Scientist: The target is a DUF4440 domain-containing protein: MDITAEHEVHHLHDKLQAWFRADVGADALDDLMAHFCADFSMVGIAGRRLDRNAVQALFAGGHGARPGLQISIEAVQAVDALSPLAVLRYREGHSLDGGRPTWRESLAVLRQEQGRWRWLALHEVPMA

The starting binder is a nanobody, numbered sequentially rather than by an antibody scheme: EVQLVESGGGLVKPGGSLRLSCAASGFTFSSYAMAWFRQAPGKEREFVSAITIGGITFYVDSVKGRFTISRDNAKNSLYLQMNSLRAEDTAVYYCAAIDFLGRDNPWPKYWGQGTLVTVSS

Predicted structure:
């Protein structure tokens, strides 16, 4: 495997940026969803639990919804890695049209499936 | 006051059709992506279909070719045409409005109360 779990964090967020900007067509939704384990779940910065179905709905409704979106990923660190799992911490910034970014800190669990890293769990906490 | 009010549910035989409606008020309907979710007894609420602000539609695989989502911004209404209904489509169907402009994670911001669809012989 040439792709690390750290690379996968950056890769997914590049795709999310392109998706919300509509830099890619609507037919890319299946490719985007392939990044997530069948049993994926997350808790977002509003404290709401989302399963994979809810995330798919939000991506589907969100195609082109944020045309000026810029996503910055910083400080990606492996907390631990024990194959087939990787636990990573990172910081994620969102800005719109070059404005002041809002930040969140994330803890993610990725699982290696069929030679690729997929997202199993994600918890996000807003940064002041 | 924001309201999303679903209607059009009912009892139908397998292979039948129903058309669900969702009347929206209290917000700028044309500025939201809209979605249908459903919840069968004892199961988690699941995504069914979505329509973007620009009218692009998405469906879960289990309903592709049978269900058609549409919106009428002039009437502040969302629709779901359901054809070739199956027993597994039995659920409470919910209309939802999705906000992508806030700083929170995307999440349906407004929900309706639901309309029951029962598919039974």
């Amino acid at each position: 495997m040439d792709i690390t779990a750290e690379h996968e964090v950056h890769h997914l967020h590049d795709k999310l940026q392109a998706w919300f900007r509509a830099d890619v067509g609507a037919d890319a939704l299946d490719d985007l969803m392939a990044h997530f384990c069948a049993d994926f779940s997350m808790v977002g910065i509003a404290g709401r639990r989302l399963d994979r179905n809810a995330v798919q709905a939000l991506f589907a409704g969100g195609h082109g919804a944020r045309p000026g979106l810029q996503i910055s990923i910083e400080a990606v660190q492996a907390v631990d890695a024990l194959s087939p799992l990787a636990v990573l911490r990172y910081r994620e910034g969102h800005s719109l049209d070059g404005g002041r970014p809002t930040w969140r800190e994330s803890l993610a669990v990725l699982r290696q499936e069929q030679g690729r890293w997929r997202w199993l769990a994600l918890h996000e906490v807003p940064m002041a | 006051e924001v309201q999303l009010v679903e209607s059009g549910g009912g009892l139908v035989k397998p292979g039948g059709s129903l058309r669900l409606s969702c009347a929206a008020s209290g917000f700028t309907f044309s500025s939201y992506a809209m979605a249908w979710f459903r919840q069968a007894p004892g199961k988690e609420r699941e995504f069914v279909s979505a329509i973007t602000i620009g009218g692009i539609t998405f469906y879960v695989d289990s309903v592709k070719g049978r269900f058609t989502i549409s919106r009428d911004n002039a009437k502040n209404s969302l629709y779901l045409q359901m054809n070739s209904l199956r027993a597994e489509d039995t659920a409470v169907y919910y209309c939802a409005a999705i906000d992508f402009l806030g700083r929170d994670n995307p999440w349906p911001k407004y929900w309706g109360q639901g309309t029951l669809v029962t598919v039974s012989s």

Where does it sit?

Colleague: Its CDR1, CDR2 and framework cover a helical stretch of the target around A57, A60 and G61, while CDR3 reaches target I45, R48, L58 and A65. All structures and outcomes here come from computational prediction, not measurement.

Scientist: The best design so far is our template. Binder T52, in CDR2, rests on target G61. Is T52Q a gain-of-affinity swap?

Colleague: No, predicted affinity falls sharply. No reliable pose emerges, but glutamine is probably too long for a spot so near the target's backbone.

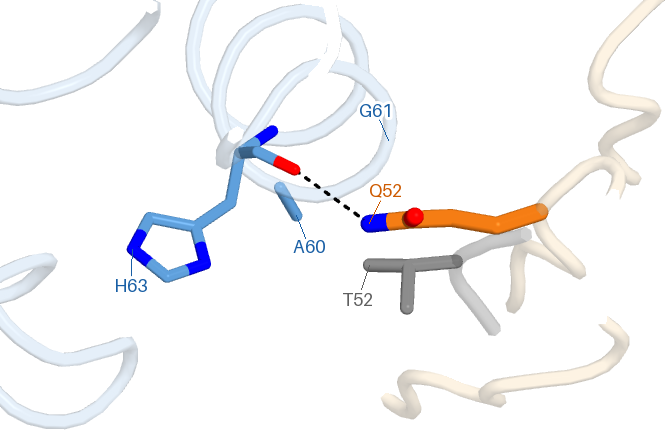
T52Q with target A60, G61 and H63, showing the old side chain in gray, the new in orange and target residues in blue. Each close-up shows one of several predicted models, with close polar atoms joined by dashes; the discussion ignores those that don't recur across predictions.

Scientist: Binder W107, in CDR3, lies against target R48 and L50. Does W107K impair binding?

Colleague: Yes, predicted binding is badly impaired. The binder's placement becomes uncertain; a positive lysine may be repelled by target R48.

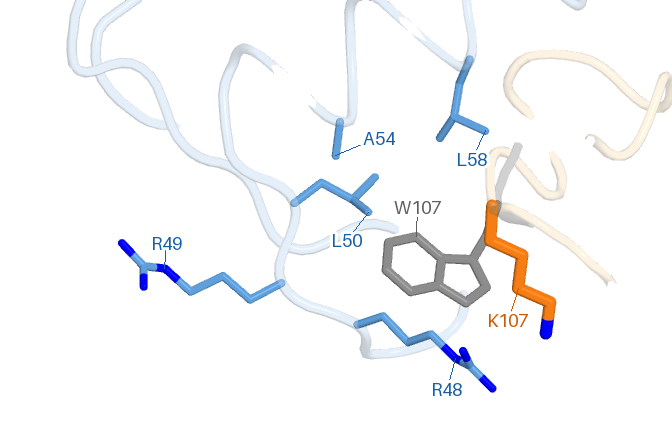
W107K with target R48, L50 and L58.

Scientist: Binder A33, in CDR1, touches target G61. Is A33H a gain, a loss or neutral?

Colleague: A large predicted loss, with no dependable pose. An imidazole ring likely cannot fit where a methyl group meets the helix.

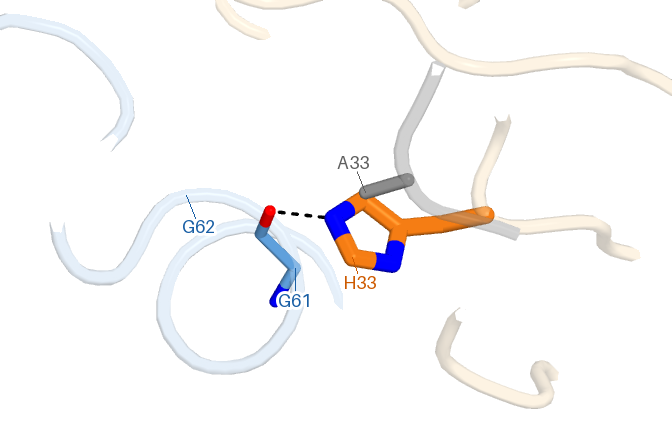
A33H with target G61 and G62.

Scientist: Binder F58, in CDR2, contacts target W19, A26, L29 and A60. How does binding shift, if at all, with F58V?

Colleague: It shifts downward in the prediction. The new contacts are uncertain, but valine is presumably too short to span that hydrophobic patch.

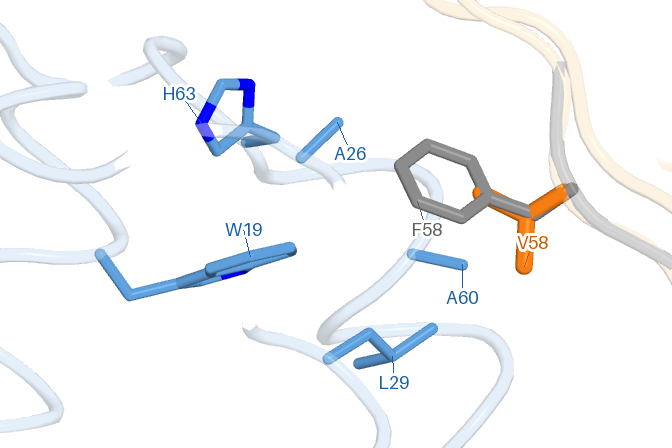
F58V laid onto the template's pose, with target W19, A26, L29 and A60.

Scientist: Binder A50, in CDR2, meets target A60. True or false: A50W changes binding very little.

Colleague: False; modelled binding deteriorates greatly, and no convincing complex forms. Two alanines in contact suggest a gap too narrow for tryptophan.

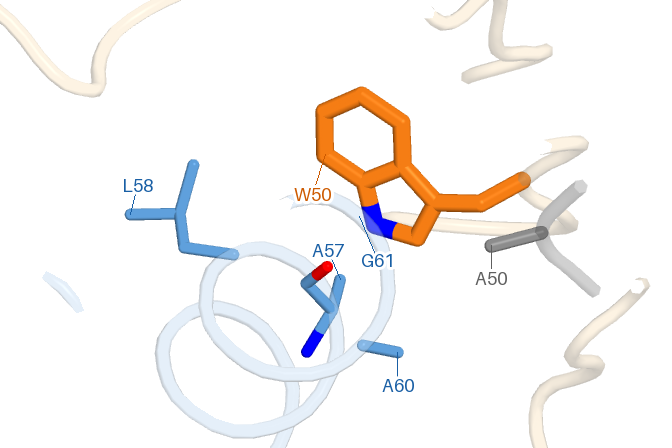
A50W with target A57, A60 and G61.

Scientist: Binder F100, in CDR3, covers target L58, G61, G62 and A65. How would F100L fare?

Colleague: Likely on par with the template, which stays. Leucine keeps only the contact with target A65, suggesting that the ring's wider reach brings little net benefit.

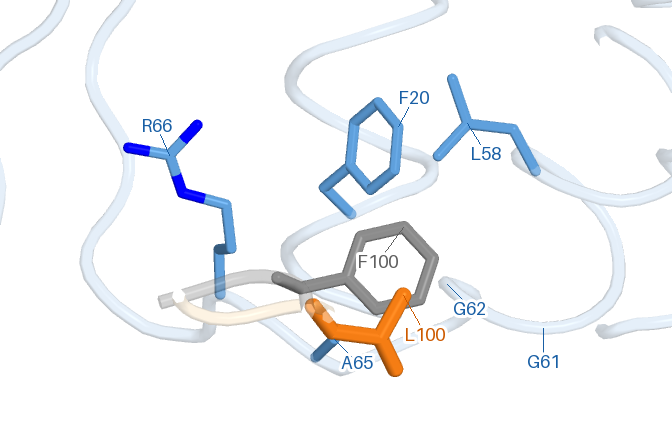
F100L with target L58, G61, G62 and A65.

Scientist: Binder P106, in CDR3, just grazes target L58. Does P106F raise affinity?

Colleague: No, it lowers predicted affinity and leaves the pose unsettled. Proline restricts the backbone, so its value may lie in shaping the loop.

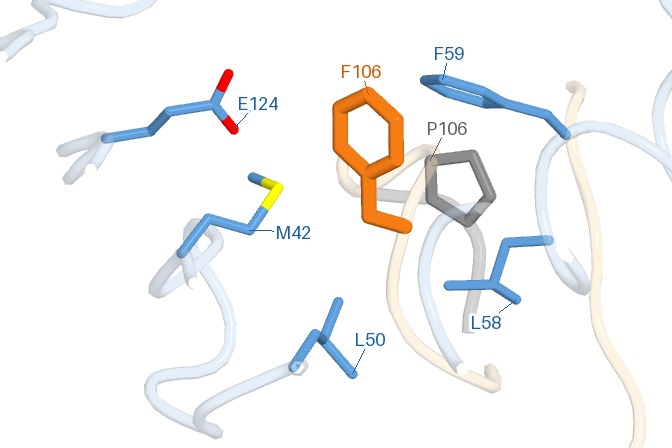
P106F with target M42, L50 and L58.

Scientist: Does P106K, replacing that same lightly touching proline, impair binding?

Colleague: Yes, binding is predicted to suffer, again without a clear pose. Similar results from aromatic and charged replacements suggest that proline itself matters.

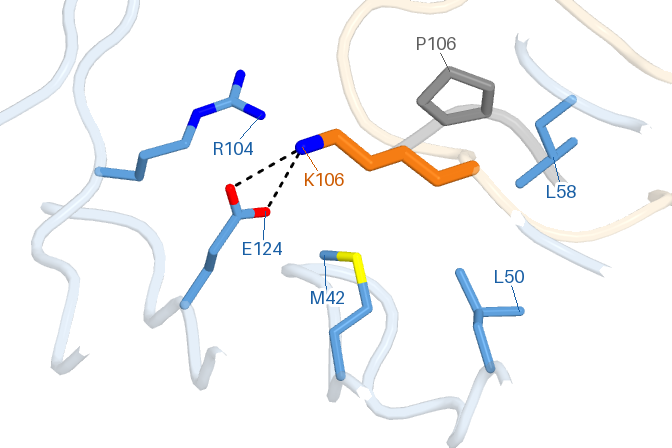
P106K with target L58, R104 and E124.

Scientist: Binder N105, in CDR3, touches target I45 and hydrogen-bonds to target E124. How would you label N105G: gain, loss or neutral?

Colleague: A predicted loss. The pose is unreliable, but glycine has no amide side chain for hydrogen bonding and may also loosen the loop.

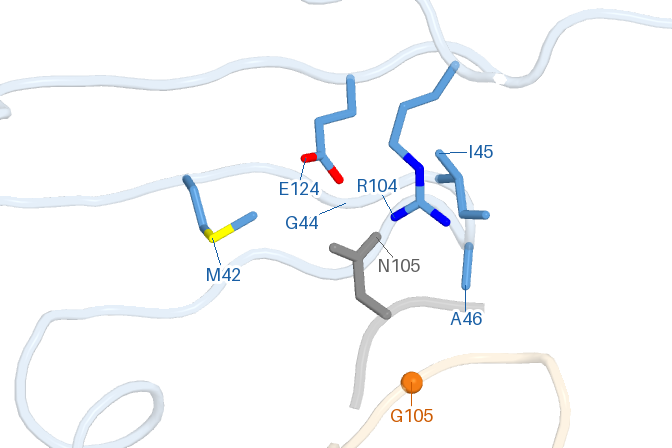
N105G laid onto the template's pose, with target I45 and E124.

Scientist: Back to binder F100, over target L58, G61, G62 and A65. Which way, if any, does F100V move binding?

Colleague: Upward, by prediction, so this design becomes the template. Valine touches target G62 and A65, and binder D104 gains a backbone hydrogen bond to target R66. A compact, beta-branched residue may let the loop settle better than phenylalanine or leucine does.

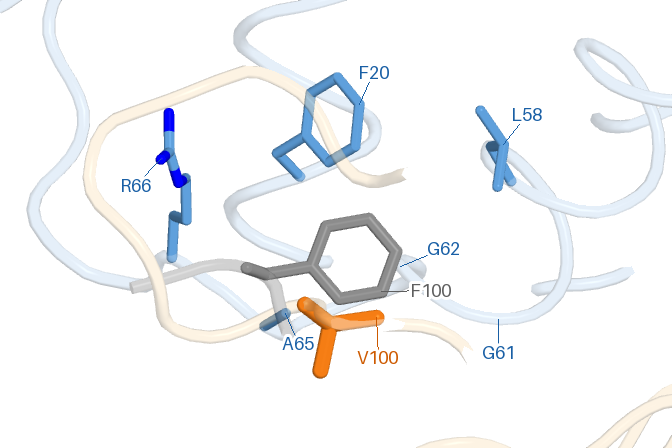
F100V with target G62, A65 and R66.

Scientist: In this template, binder W107 leans on target R48. True or false: W107G makes little difference.

Colleague: False; predicted binding improves greatly, making F100V+W107G the template. Glycine only brushes target L58, but binder F37 now touches target N53, binder F47 forms a backbone hydrogen bond to it, and binder V100 reaches target G61. The hydrogen bonds from binder D104 to target R66 and binder N105 to target E124 disappear, as does binder P106's contact with target F20. Removing the side chain probably lets the binder reseat itself, which a long, charged lysine would not.

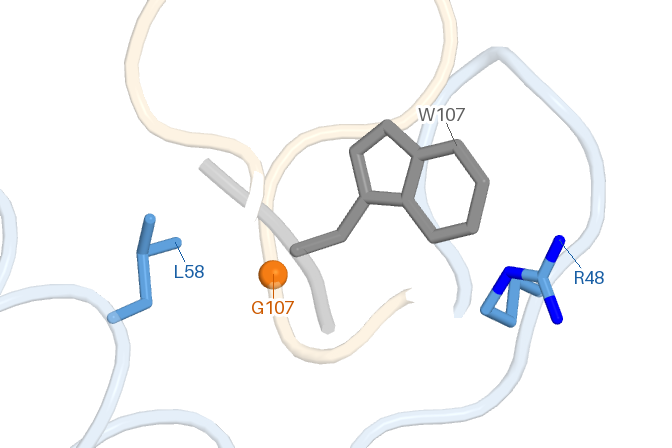
W107G with target R48 and L58.

Scientist: Binder G102, in CDR3, has a backbone hydrogen bond to target R66. How would a design carrying G102S fare?

Colleague: Better, the prediction says, and the swap joins the template. The same bond persists, so contacts don't explain the gain. Serine may make the loop less floppy.

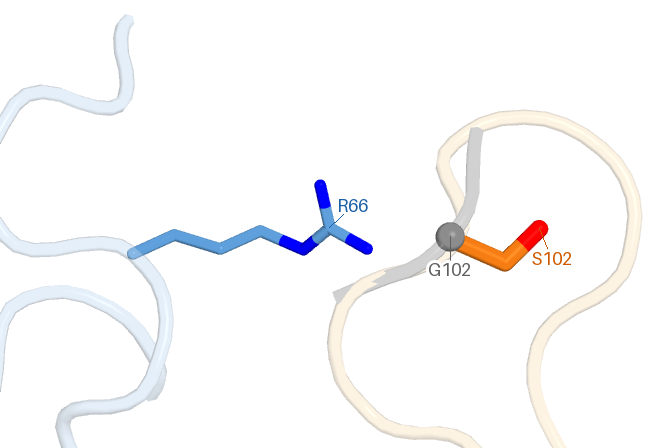
G102S with target R66.

Scientist: Binder V100 now sits against target G61, G62 and A65. Does reverting with V100F gain affinity?

Colleague: No, computed affinity drops steeply. Phenylalanine touches the same residues, and binder N105 gains packing against target R48, but binder F58 loses target H63 and binder I98 loses target L58. The ring may wedge the reseated interface apart.

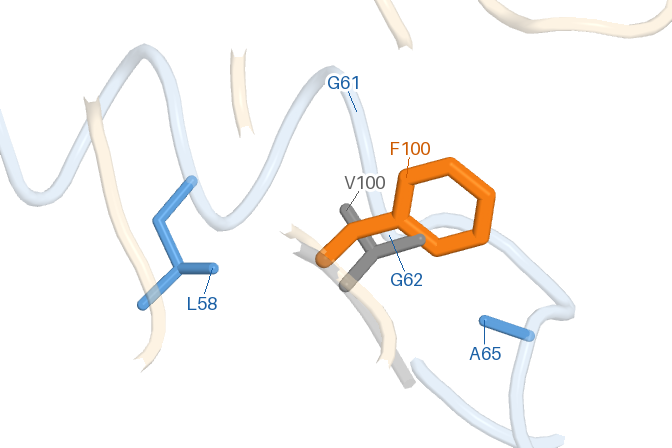
V100F with target L58, G61, G62 and A65.

Scientist: Binder D104, in CDR3, contacts target I45. Does D104E impair binding?

Colleague: No, predicted binding is left intact, and the template keeps aspartate. Glutamate also touches target I45, so there seems to be room for the extra methylene but no reward.

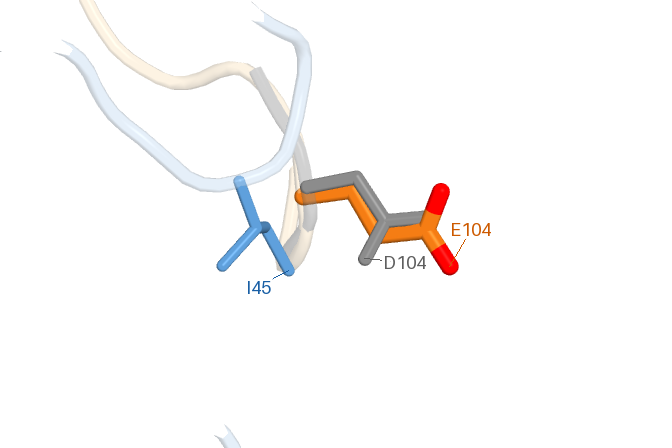
D104E with target I45.

Scientist: Binder P106 now rests on target L58 and has a backbone hydrogen bond to target R48. Is P106K a gain, a loss or neutral here?

Colleague: A computed loss. Lysine trades those contacts for target A46, while binder N105 loses that alanine and its hydrogen bonds to target R48. Proline probably holds its neighbor in position.

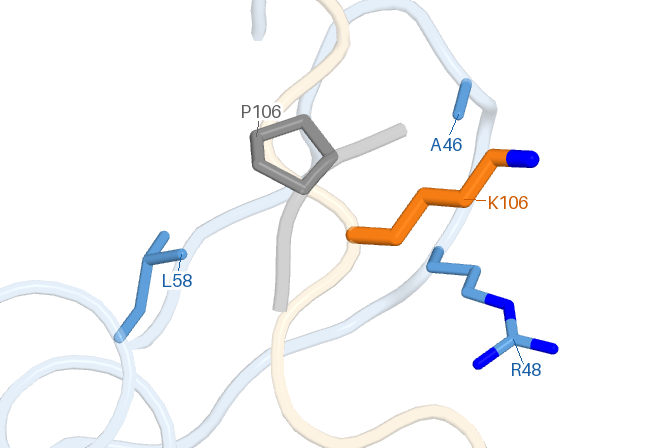
P106K with target A46, R48 and L58.

Scientist: Binder A50 now only skims target A60 and G61. Does binding shift with A50Y?

Colleague: It shifts far downward in the prediction, and the binder has no trustworthy placement. As with tryptophan, crowding is the likely cause: light contact need not mean spare room.

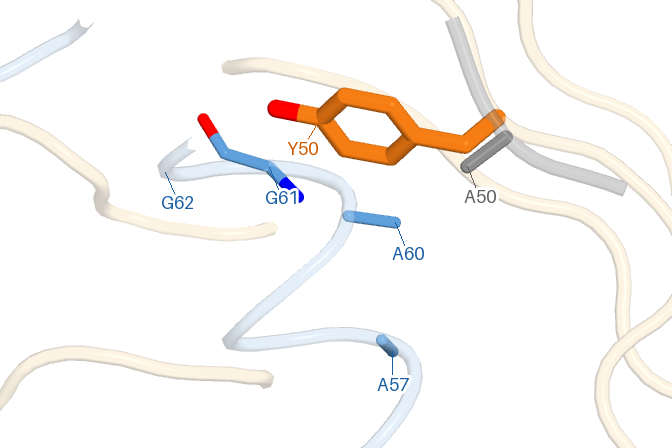
A50Y with target A57, A60 and G61.

Scientist: Binder N105 touches target A46 and makes backbone and side-chain hydrogen bonds to target R48. True or false: N105V hardly changes binding.

Colleague: False; expected binding weakens. Valine touches target A46 and R48 but makes no hydrogen bonds to them. That loss probably outweighs any relief from binder E44 no longer lying near the like-charged target D51.

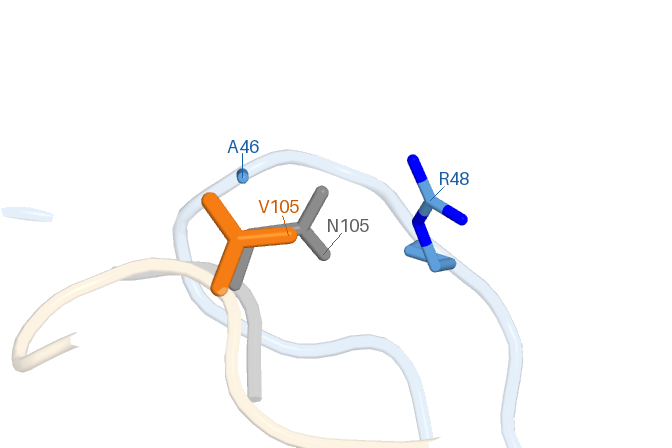
N105V with target A46 and R48.

Scientist: Binder A33 still meets target G61. Were the binder to carry A33N, how would it fare?

Colleague: Likely far worse than the template, with no well-defined pose. Asparagine, like histidine, seems too large or too polar for this close approach.

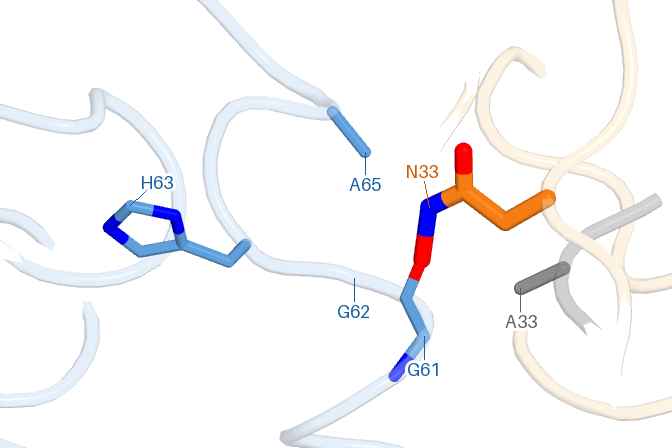
A33N with target G61, G62 and H63.

Scientist: Which design comes out best overall?

Colleague: F100V+G102S+W107G, which has a confidently modelled interface and is predicted to bind far better than the start: EVQLVESGGGLVKPGGSLRLSCAASGFTFSSYAMAWFRQAPGKEREFVSAITIGGITFYVDSVKGRFTISRDNAKNSLYLQMNSLRAEDTAVYYCAAIDVLSRDNPGPKYWGQGTLVTVSS

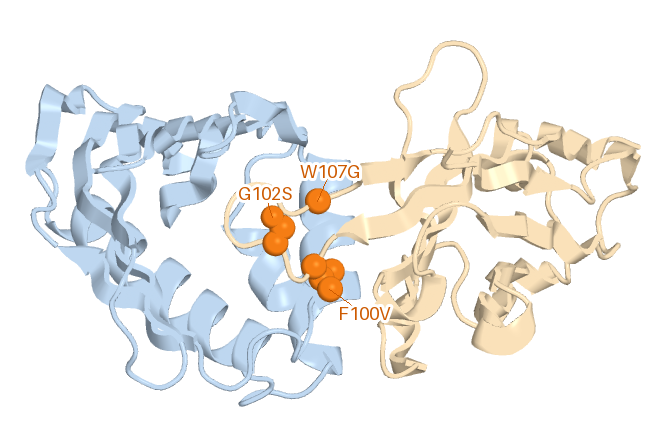
The whole final complex, with the target pale blue, the binder pale orange and side chains that differ from the start as orange spheres.

Scientist: So what does this target want from a binder?

Colleague: The predictions favor small side chains facing target A60, G61 and G62, where the surface is largely backbone: binder A33, A50, T52 and V100. They favor an aromatic ring at binder F58, over the hydrophobic patch around target W19 and L29. Framework F37 and F47 also cover target N53 and A57, though no swap tests them.

In CDR3, they favor serine at 102 beside target R66, asparagine at 105 and proline at 106 for hydrogen bonding to target R48, and glycine at 107. Binder position 104 accepts either acidic residue. They argue against enlarging binder positions 33, 50 or 52, shrinking 58 to valine, replacing N105 or P106, and placing a ring at 100 or a bulky or positive side chain at 107.